The target was a DUF4365 domain-containing protein from Cyanophyceae.

Target sequence: MDSNIQKEEFSYAYIYAIAATTGCAVQRTTTPLDRLGVDLIITGINNQDIIDFPLLYVQVKCTSRQVLTANSLRYPLSVKNYEELRIRDRYPPLILIVVIVPDQVNDWLNQSEAELCLKRCAYWISLAGKAPTQNQETIIVYIPRENIFTANVLKTMMQRITAGERL

Starting antibody Fv, numbered sequentially along each chain: VH: EVQLVESGGGLVKPGGSLRLSCAASGYTLGVAEIHWVRQAPGKGLEWIGYINADEDLTHYNEKFKTRFTISVDKAKNSAYLQMNSLRAEDTAVYYCTREEYQNPKFDYWGQGTLVTVSS VL: DIQMTQSPSSLSASVGDRVTITCRASEDVLNFLAWYQQKPGKVPKLLIYDAKKLQTGVPSRFSGTGSGTDYTLTISSLQPEDVATYFCQQGLLFPETFGQGTKLEIK

A model of the two together, with the target as the first chain:
């Protein structure tokens, strides 16, 4: 299996694990949505609203690069993906999640009978409404380190989407 | 029209401290990033760290992190490099330089200020 | 840290010559690669950014090529005022790092 594909598959498993604890369904997109920068669709099905299940679109990146700084992830994103993510009034909203993994595949999981640890951490950002760029191919995006993608964060996102609020 | 002017260099004894200033004009400091870079006599360029106050971004080369601090005074449109516990190997010309936000390149450089650490 | 290795360390060439300087990064820098000129006793000046884009005010005899880990600065017709040390720099990962420099002289 190609190492980039392996990172991709692991990053989806990471997000599935978090979403499963929140009563959300997760599905991978097919080619038309994938071309528009949407890798996953997360649907809030634990909500009592029978018609208006909240939807969240996710663009997923996985890296073993040393992108962490003191305050943020300094992540190189293609201009194509930046333009997809910065659209202000998109519904469902589209966020970026960057999953950081160790360099060696053997370090991605640590397992015992007590626990399964998926290494290392996922960070999220909404770029909705951000300014256009003059960059030709790639733009550096700064993702706050406090923006850890957790089950509680996902629950809050789904509540905001249901309420018609921005993320 | 963008200009950066360093000041505050001079002779200091080992173990001493010095604060360098970088006065910016022709743009507002928060729009772009201010970096500090040094060049020892006859040597290459070494990156120290940066600050972007509007985006609350900062980072230091691990080599300097415990001894050097970068700060900004937006009212004076100025950046500072506080250097503590100076050593002889810190003798260099210190530059402040501007880097475009989200597209790294050092497009404007100050004239540099010489710091000499000697007994 | 991303290590930047320049070649050659120094060279001499005649006015009108085509000059090439190479820069190798220890890992892919995604075209966040810049070239600087430092004339004797002067401060560095940006020549090329994004691997190939010419900075405003820089003569068109300067050009940049490359991708991934291997990058090249070319001076198509060397001029007397091009006597300088040239540095490459990567801006992808912190710490940002520079090549050791290439000293260019005229015969």

All structures and binding outcomes described here were computed, not measured.

Variant 1 had phenylalanine in place of VH Pro104, which rested against target Ile140, and tyrosine in place of VL Phe94, which lay against target Thr69 and Arg74. It ranked far lower than the starting design, which remained the running best. No reliable binding mode emerged. Losing proline's rigidity may have disturbed CDR-H3, although neither mutation was tested alone.

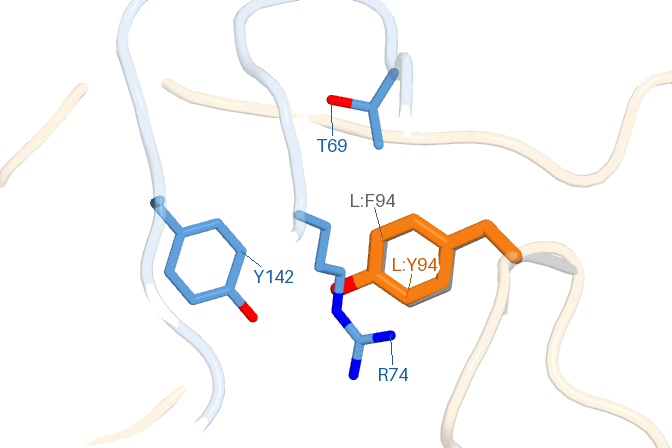
Tyrosine in place of VL Phe94, overlaid on the earlier pose near target Thr69, Arg74 and Tyr142 (old side chain gray, new orange, target blue). Here and below, any dashes link polar atoms that lie close in one sampled model; the text follows the consensus of the predictions, so the two can differ.

Variant 2 carried arginine in place of VL Lys52, which grazed target Glu137, and serine in place of VL Gly91, whose backbone hydrogen-bonded to target Arg74. It was predicted to bind much worse. The antibody could not be placed with confidence, leaving the cause unclear.

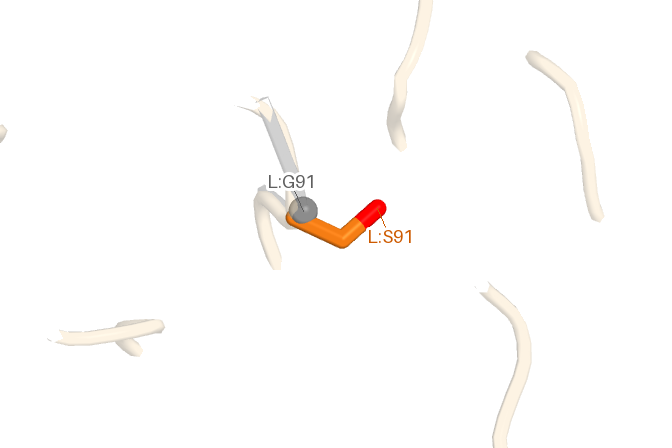
Serine in place of VL Gly91, with no target residue near enough to draw.

Variant 3 put histidine in place of VH Gln102, which hydrogen-bonded to target Asn135 and the Ile140 backbone and packed against Ile139 and Ile140. It also had glutamate in place of VL Leu30, which touched target Arg65 and Pro76. The pair was predicted to destabilize the complex severely, and no dependable pose was found. Histidine may have fitted glutamine's site poorly, or a charge may have been unwelcome beside Pro76.

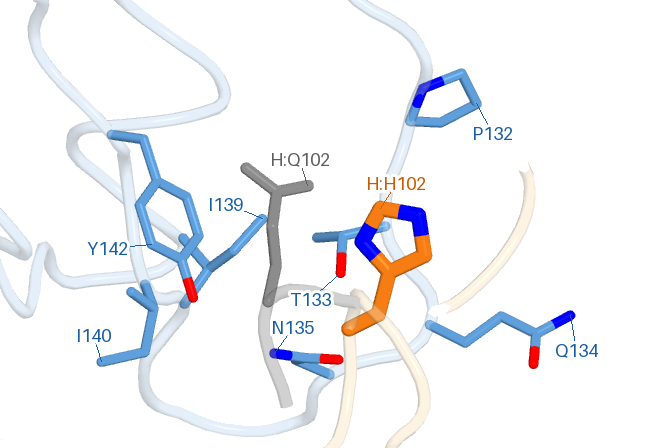
Histidine in place of VH Gln102, overlaid on the earlier pose near target Asn135, Ile139 and Ile140.

Variant 4 had glycine in place of VL Asp28, whose backbone bonded to target Arg65, and tyrosine in place of VL Leu93, which touched target Val67. It underperformed in silico. Tyr93 packed against and hydrogen-bonded to Arg65, and VL Glu27 gained a salt bridge there, but Gly28 and VL Leu30 lost hold of that arginine. A more flexible CDR-L1 may have outweighed the gains.

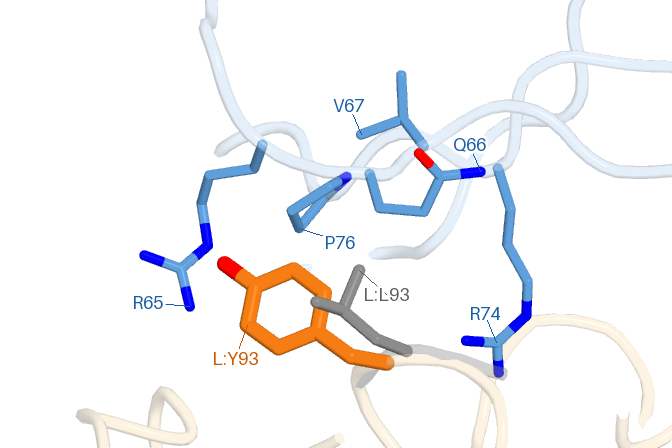
Tyrosine in place of VL Leu93, near target Arg65 and Val67.

Variant 5 introduced threonine in place of VH Asn103, which contacted target Asn135, and arginine in place of VL Leu92, which lay against target Pro76 and bonded through its backbone to Arg74. It was a far poorer predicted binder, with no credible pose. Repulsion from target Arg65 and Arg74 was a plausible cause.

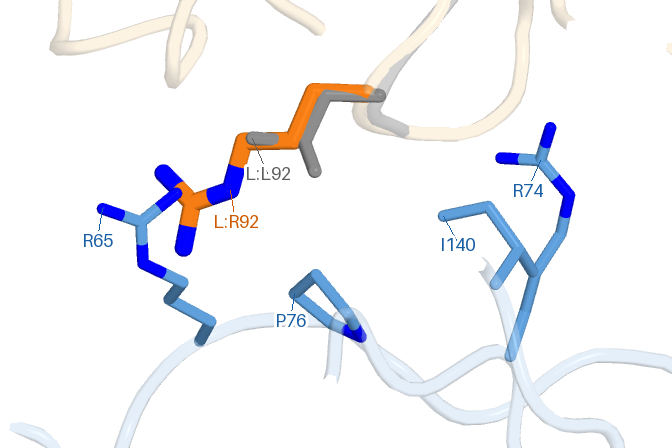
Arginine in place of VL Leu92, overlaid on the earlier pose near target Arg65, Arg74 and Pro76.

Variant 6 combined three VL mutations: leucine in place of Phe32, which touched target Thr138 and Ile140; tyrosine in place of Lys53, which touched target Gln136; and tyrosine in place of Phe94, beside target Thr69 and Arg74. It ranked higher, and all three entered the running best. Leu32 retained only Thr138, Tyr53 added packing and a hydrogen bond with target Glu137, and Tyr94 kept its packing while bonding to Arg74. Rings offering both surface and a hydroxyl probably suited these polar patches, offsetting hydrogen bonds lost from VH Glu33 and His59. Tolerance of Tyr94 here cast suspicion on VH Phe104 in variant 1.

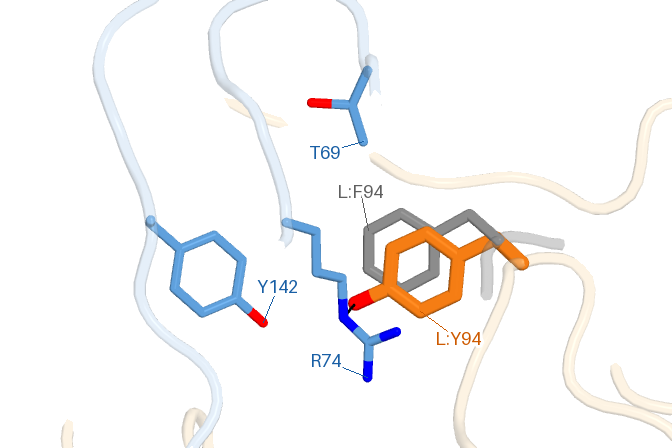
Tyrosine in place of VL Phe94, near target Thr69, Arg74 and Tyr142.

Variant 7 had, in VL, isoleucine in place of Leu30, tyrosine in place of Leu92 and valine in place of Tyr94. The old residues together contacted target Arg65, Thr69, Arg74 and Pro76. Predicted binding was much worse, and the pose was uncertain. Added bulk beside Pro76 or loss of the ring against Arg74 could have been responsible.

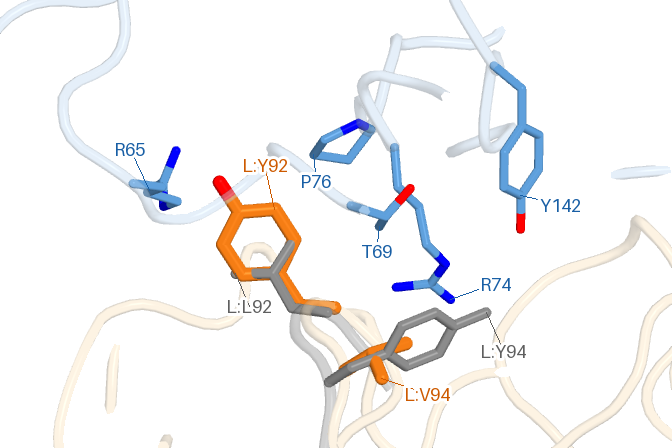
Tyrosine in place of VL Leu92 and valine in place of VL Tyr94, overlaid on the earlier pose near target Thr69, Arg74 and Pro76.

Variant 8 carried asparagine in place of VH Glu33, by then without a stable target contact, and threonine in place of VL Leu92, beside target Arg74 and Pro76. It outperformed the running best in silico and replaced it. Asn33 brushed target Tyr142, while Thr92 preserved leucine's contacts. VH Leu57 returned to Tyr142 and VL Glu27 and Asp28 engaged target Arg65, although VL Tyr53 lost its hydrogen bond. The benefit may therefore have been indirect.

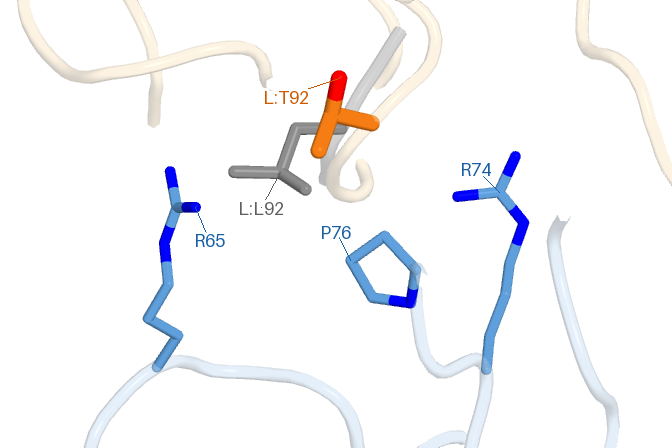
Threonine in place of VL Leu92, near target Arg65, Arg74 and Pro76.

Variant 9 had leucine in place of VH Gln102, the partner of target Asn135, Ile139 and Ile140; arginine in place of VL Asn31, which bonded to target Glu137; and glutamine in place of VL Tyr94, on target Thr69 and Arg74. It ranked lower. Arg31 formed a salt bridge with Glu137, but Leu102 kept only main-chain hydrogen bonds, and Gln94 lost both Thr69 and the bond to Arg74. Those losses apparently outweighed the new charge pair.

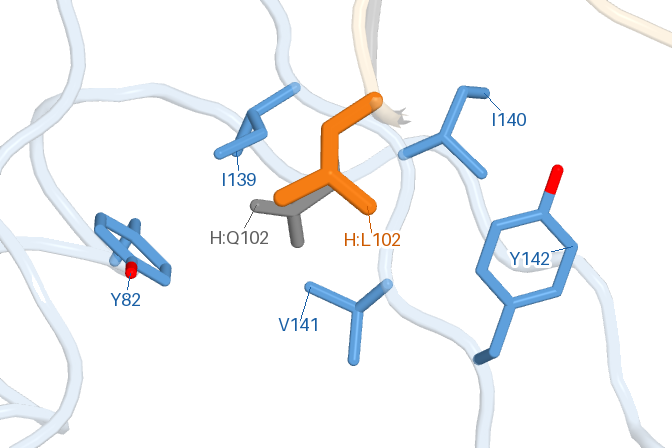
Leucine in place of VH Gln102, near target Ile139, Ile140 and Tyr142.

Variant 10 put tyrosine in place of VL Leu30, then touching target Pro76 and Thr138, and glycine in place of VL Thr92, beside target Arg74 and Pro76. These mutations were predicted to destabilize the complex greatly. Tyr30 kept leucine's contacts and bonded to target Arg65, whereas Gly92 lost the backbone bond to Arg74 and most of the packing. Glycine may have loosened CDR-L3.

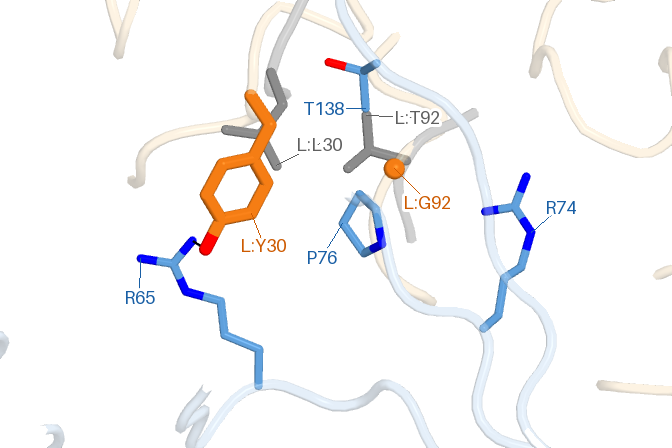
Tyrosine in place of VL Leu30 and glycine in place of VL Thr92, near target Arg65, Arg74 and Pro76.

Variant 11 paired tryptophan in place of VH Tyr101, which packed against and backbone-bonded to target Tyr142, with tyrosine in place of VL Leu30, beside target Pro76 and Thr138. It ranked far lower and yielded no trustworthy pose. Either larger ring might have crowded the interface, and Tyr30 had now accompanied two steep declines.

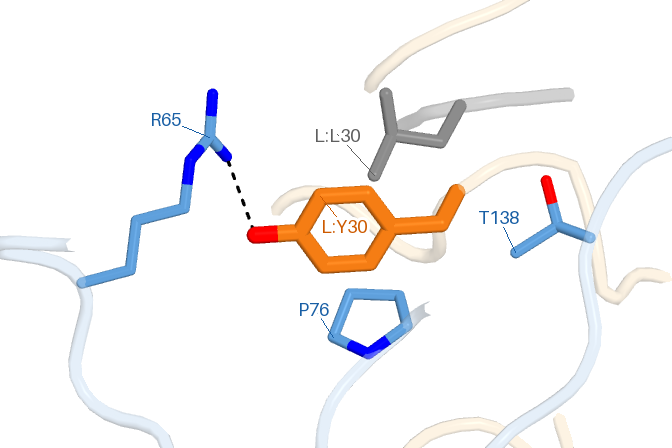
Tyrosine in place of VL Leu30, near target Arg65, Pro76 and Thr138.

Variant 12 had isoleucine in place of VH Asn33, which grazed target Tyr142; serine in place of VL Asp28, backbone-bonded to target Arg65; and arginine in place of VL Tyr94, on target Thr69 and Arg74. It was a poorer predicted binder. Ile33 and Ser28 kept the earlier contacts. Arg94 bonded to Tyr142 but left Thr69 and brought positive charge close to Arg74, a likely penalty despite a new salt bridge between Arg74 and VH Glu99.

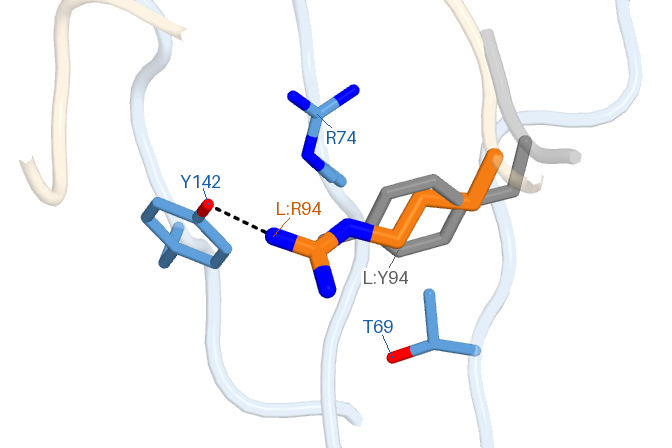
Arginine in place of VL Tyr94, near target Thr69, Arg74 and Tyr142.

Variant 13 introduced arginine in place of VH Asn103, beside target Asn135; leucine in place of VH Phe106, which lacked a steady target contact; and leucine in place of VL Thr92, beside target Arg74 and Pro76. Its rank was essentially unchanged, and it was not retained. Arg103 hydrogen-bonded to target Gln134, Asn135 and Gln136, Leu106 stayed clear, and Leu92 matched threonine's contacts. Contacts lost by VH Tyr101 and VL Leu30 may have cancelled the gains.

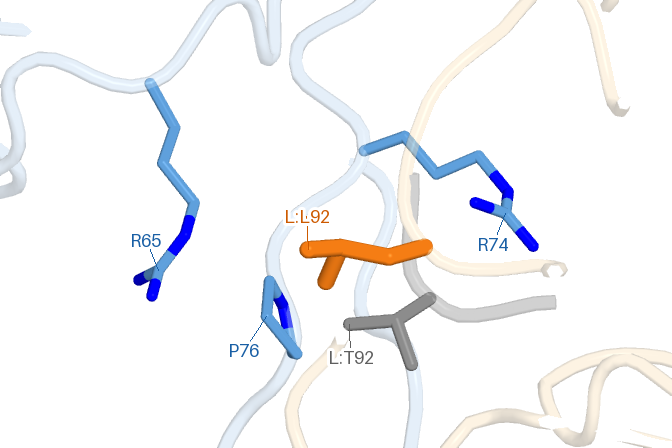
Leucine in place of VL Thr92, near target Arg65, Arg74 and Pro76.

Variant 14 had valine in place of VL Gly91, backbone-bonded to target Arg74, and phenylalanine in place of VL Glu96, which formed a salt bridge with that arginine. The pair was predicted to stabilize the complex and joined the running best. Val91 kept the backbone bond, Phe96 packed against Arg74, and VH Asn33 gained a hydrogen bond to target Tyr142. An aromatic face can favorably cover arginine's flat, charged group, which may have more than compensated for the salt bridge.

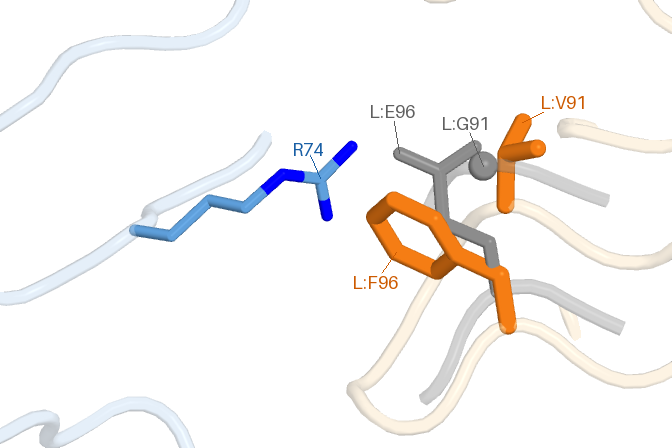
Valine in place of VL Gly91 and phenylalanine in place of VL Glu96, beside target Arg74.

Variant 15 carried asparagine in place of VH Asp56, whose backbone bonded to target Asn71, and phenylalanine in place of VH Pro104, against target Ile140. It underperformed by a wide margin in silico, with no well-defined pose. The echo of variant 1 suggested that the site needed proline's compactness or rigidity.

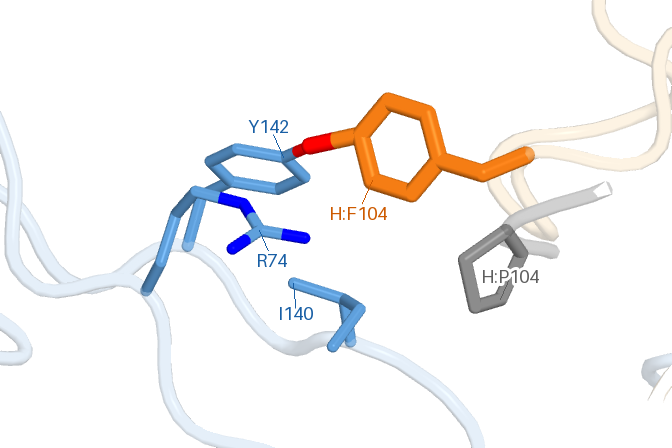
Phenylalanine in place of VH Pro104, near target Arg74, Ile140 and Tyr142.

Variant 16 had leucine in place of VH Asn33, which hydrogen-bonded to target Tyr142, and glutamine in place of VH Leu57, which packed against it. Predicted binding was about the same, so the running best stood. Leu33 only skimmed Tyr142, Gln57 bonded to target Thr69, and VH Asp56 lost its bond to target Asn71. This edge of the interface seemed tolerant.

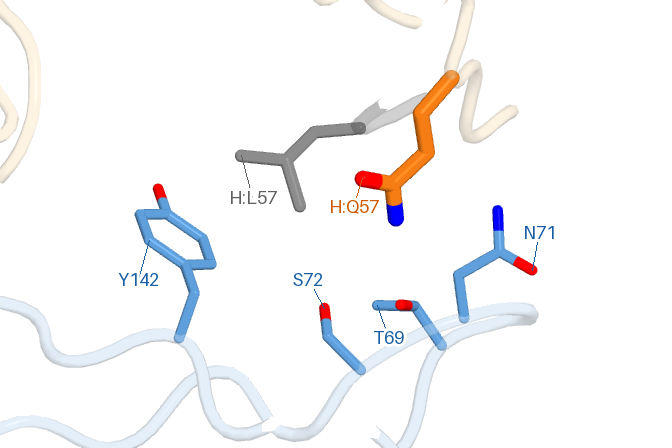
Glutamine in place of VH Leu57, near target Thr69, Asn71 and Tyr142.

Variant 14 was best overall and ranked far higher than the starting design, with a confidently modelled interface. It carried VH Asn33 and VL Leu32, Tyr53, Val91, Thr92, Tyr94 and Phe96.

Final sequence: VH: EVQLVESGGGLVKPGGSLRLSCAASGYTLGVANIHWVRQAPGKGLEWIGYINADEDLTHYNEKFKTRFTISVDKAKNSAYLQMNSLRAEDTAVYYCTREEYQNPKFDYWGQGTLVTVSS VL: DIQMTQSPSSLSASVGDRVTITCRASEDVLNLLAWYQQKPGKVPKLLIYDAKYLQTGVPSRFSGTGSGTDYTLTISSLQPEDVATYFCQQVTLYPFTFGQGTKLEIK

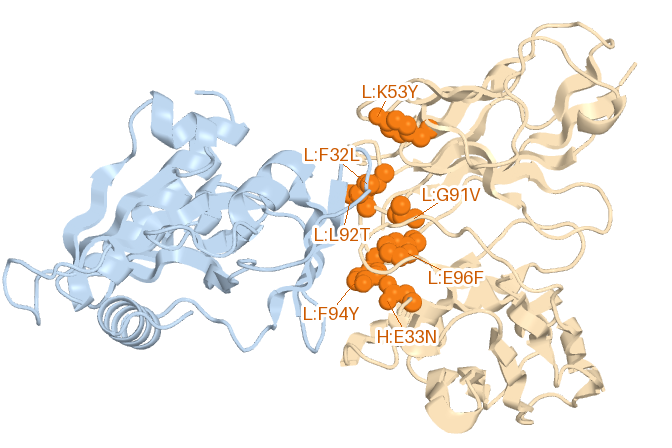
The final complex, with the target pale blue, the binder pale orange and side chains that differ from the start as orange spheres.

Because mutations always came in combination, individual preferences remained inferences. The predictions favored surrounding target Arg74 with aromatic rings at VL 94 and 96 and backbone hydrogen bonds from VL 91 and 92, with a modest, uncharged threonine or leucine at 92. Along target Asn135 to Tyr142, they favored keeping VH Tyr101, the hydrogen-bonding Gln102 and the compact Pro104. VL Tyr53 suited target Gln136 and Glu137, while VL Glu27 and Asp28 held target Arg65. VH 33 and 57 appeared more permissive.

The predictions argued against positive charge beside target Arg74, glycine at VL 28 or 92, nonaromatic residues at VL 94, larger rings at VH 101, VH 104 or VL 92, and replacing VL Leu30. Extra hydrogen bonds or salt bridges did not by themselves ensure better predicted binding.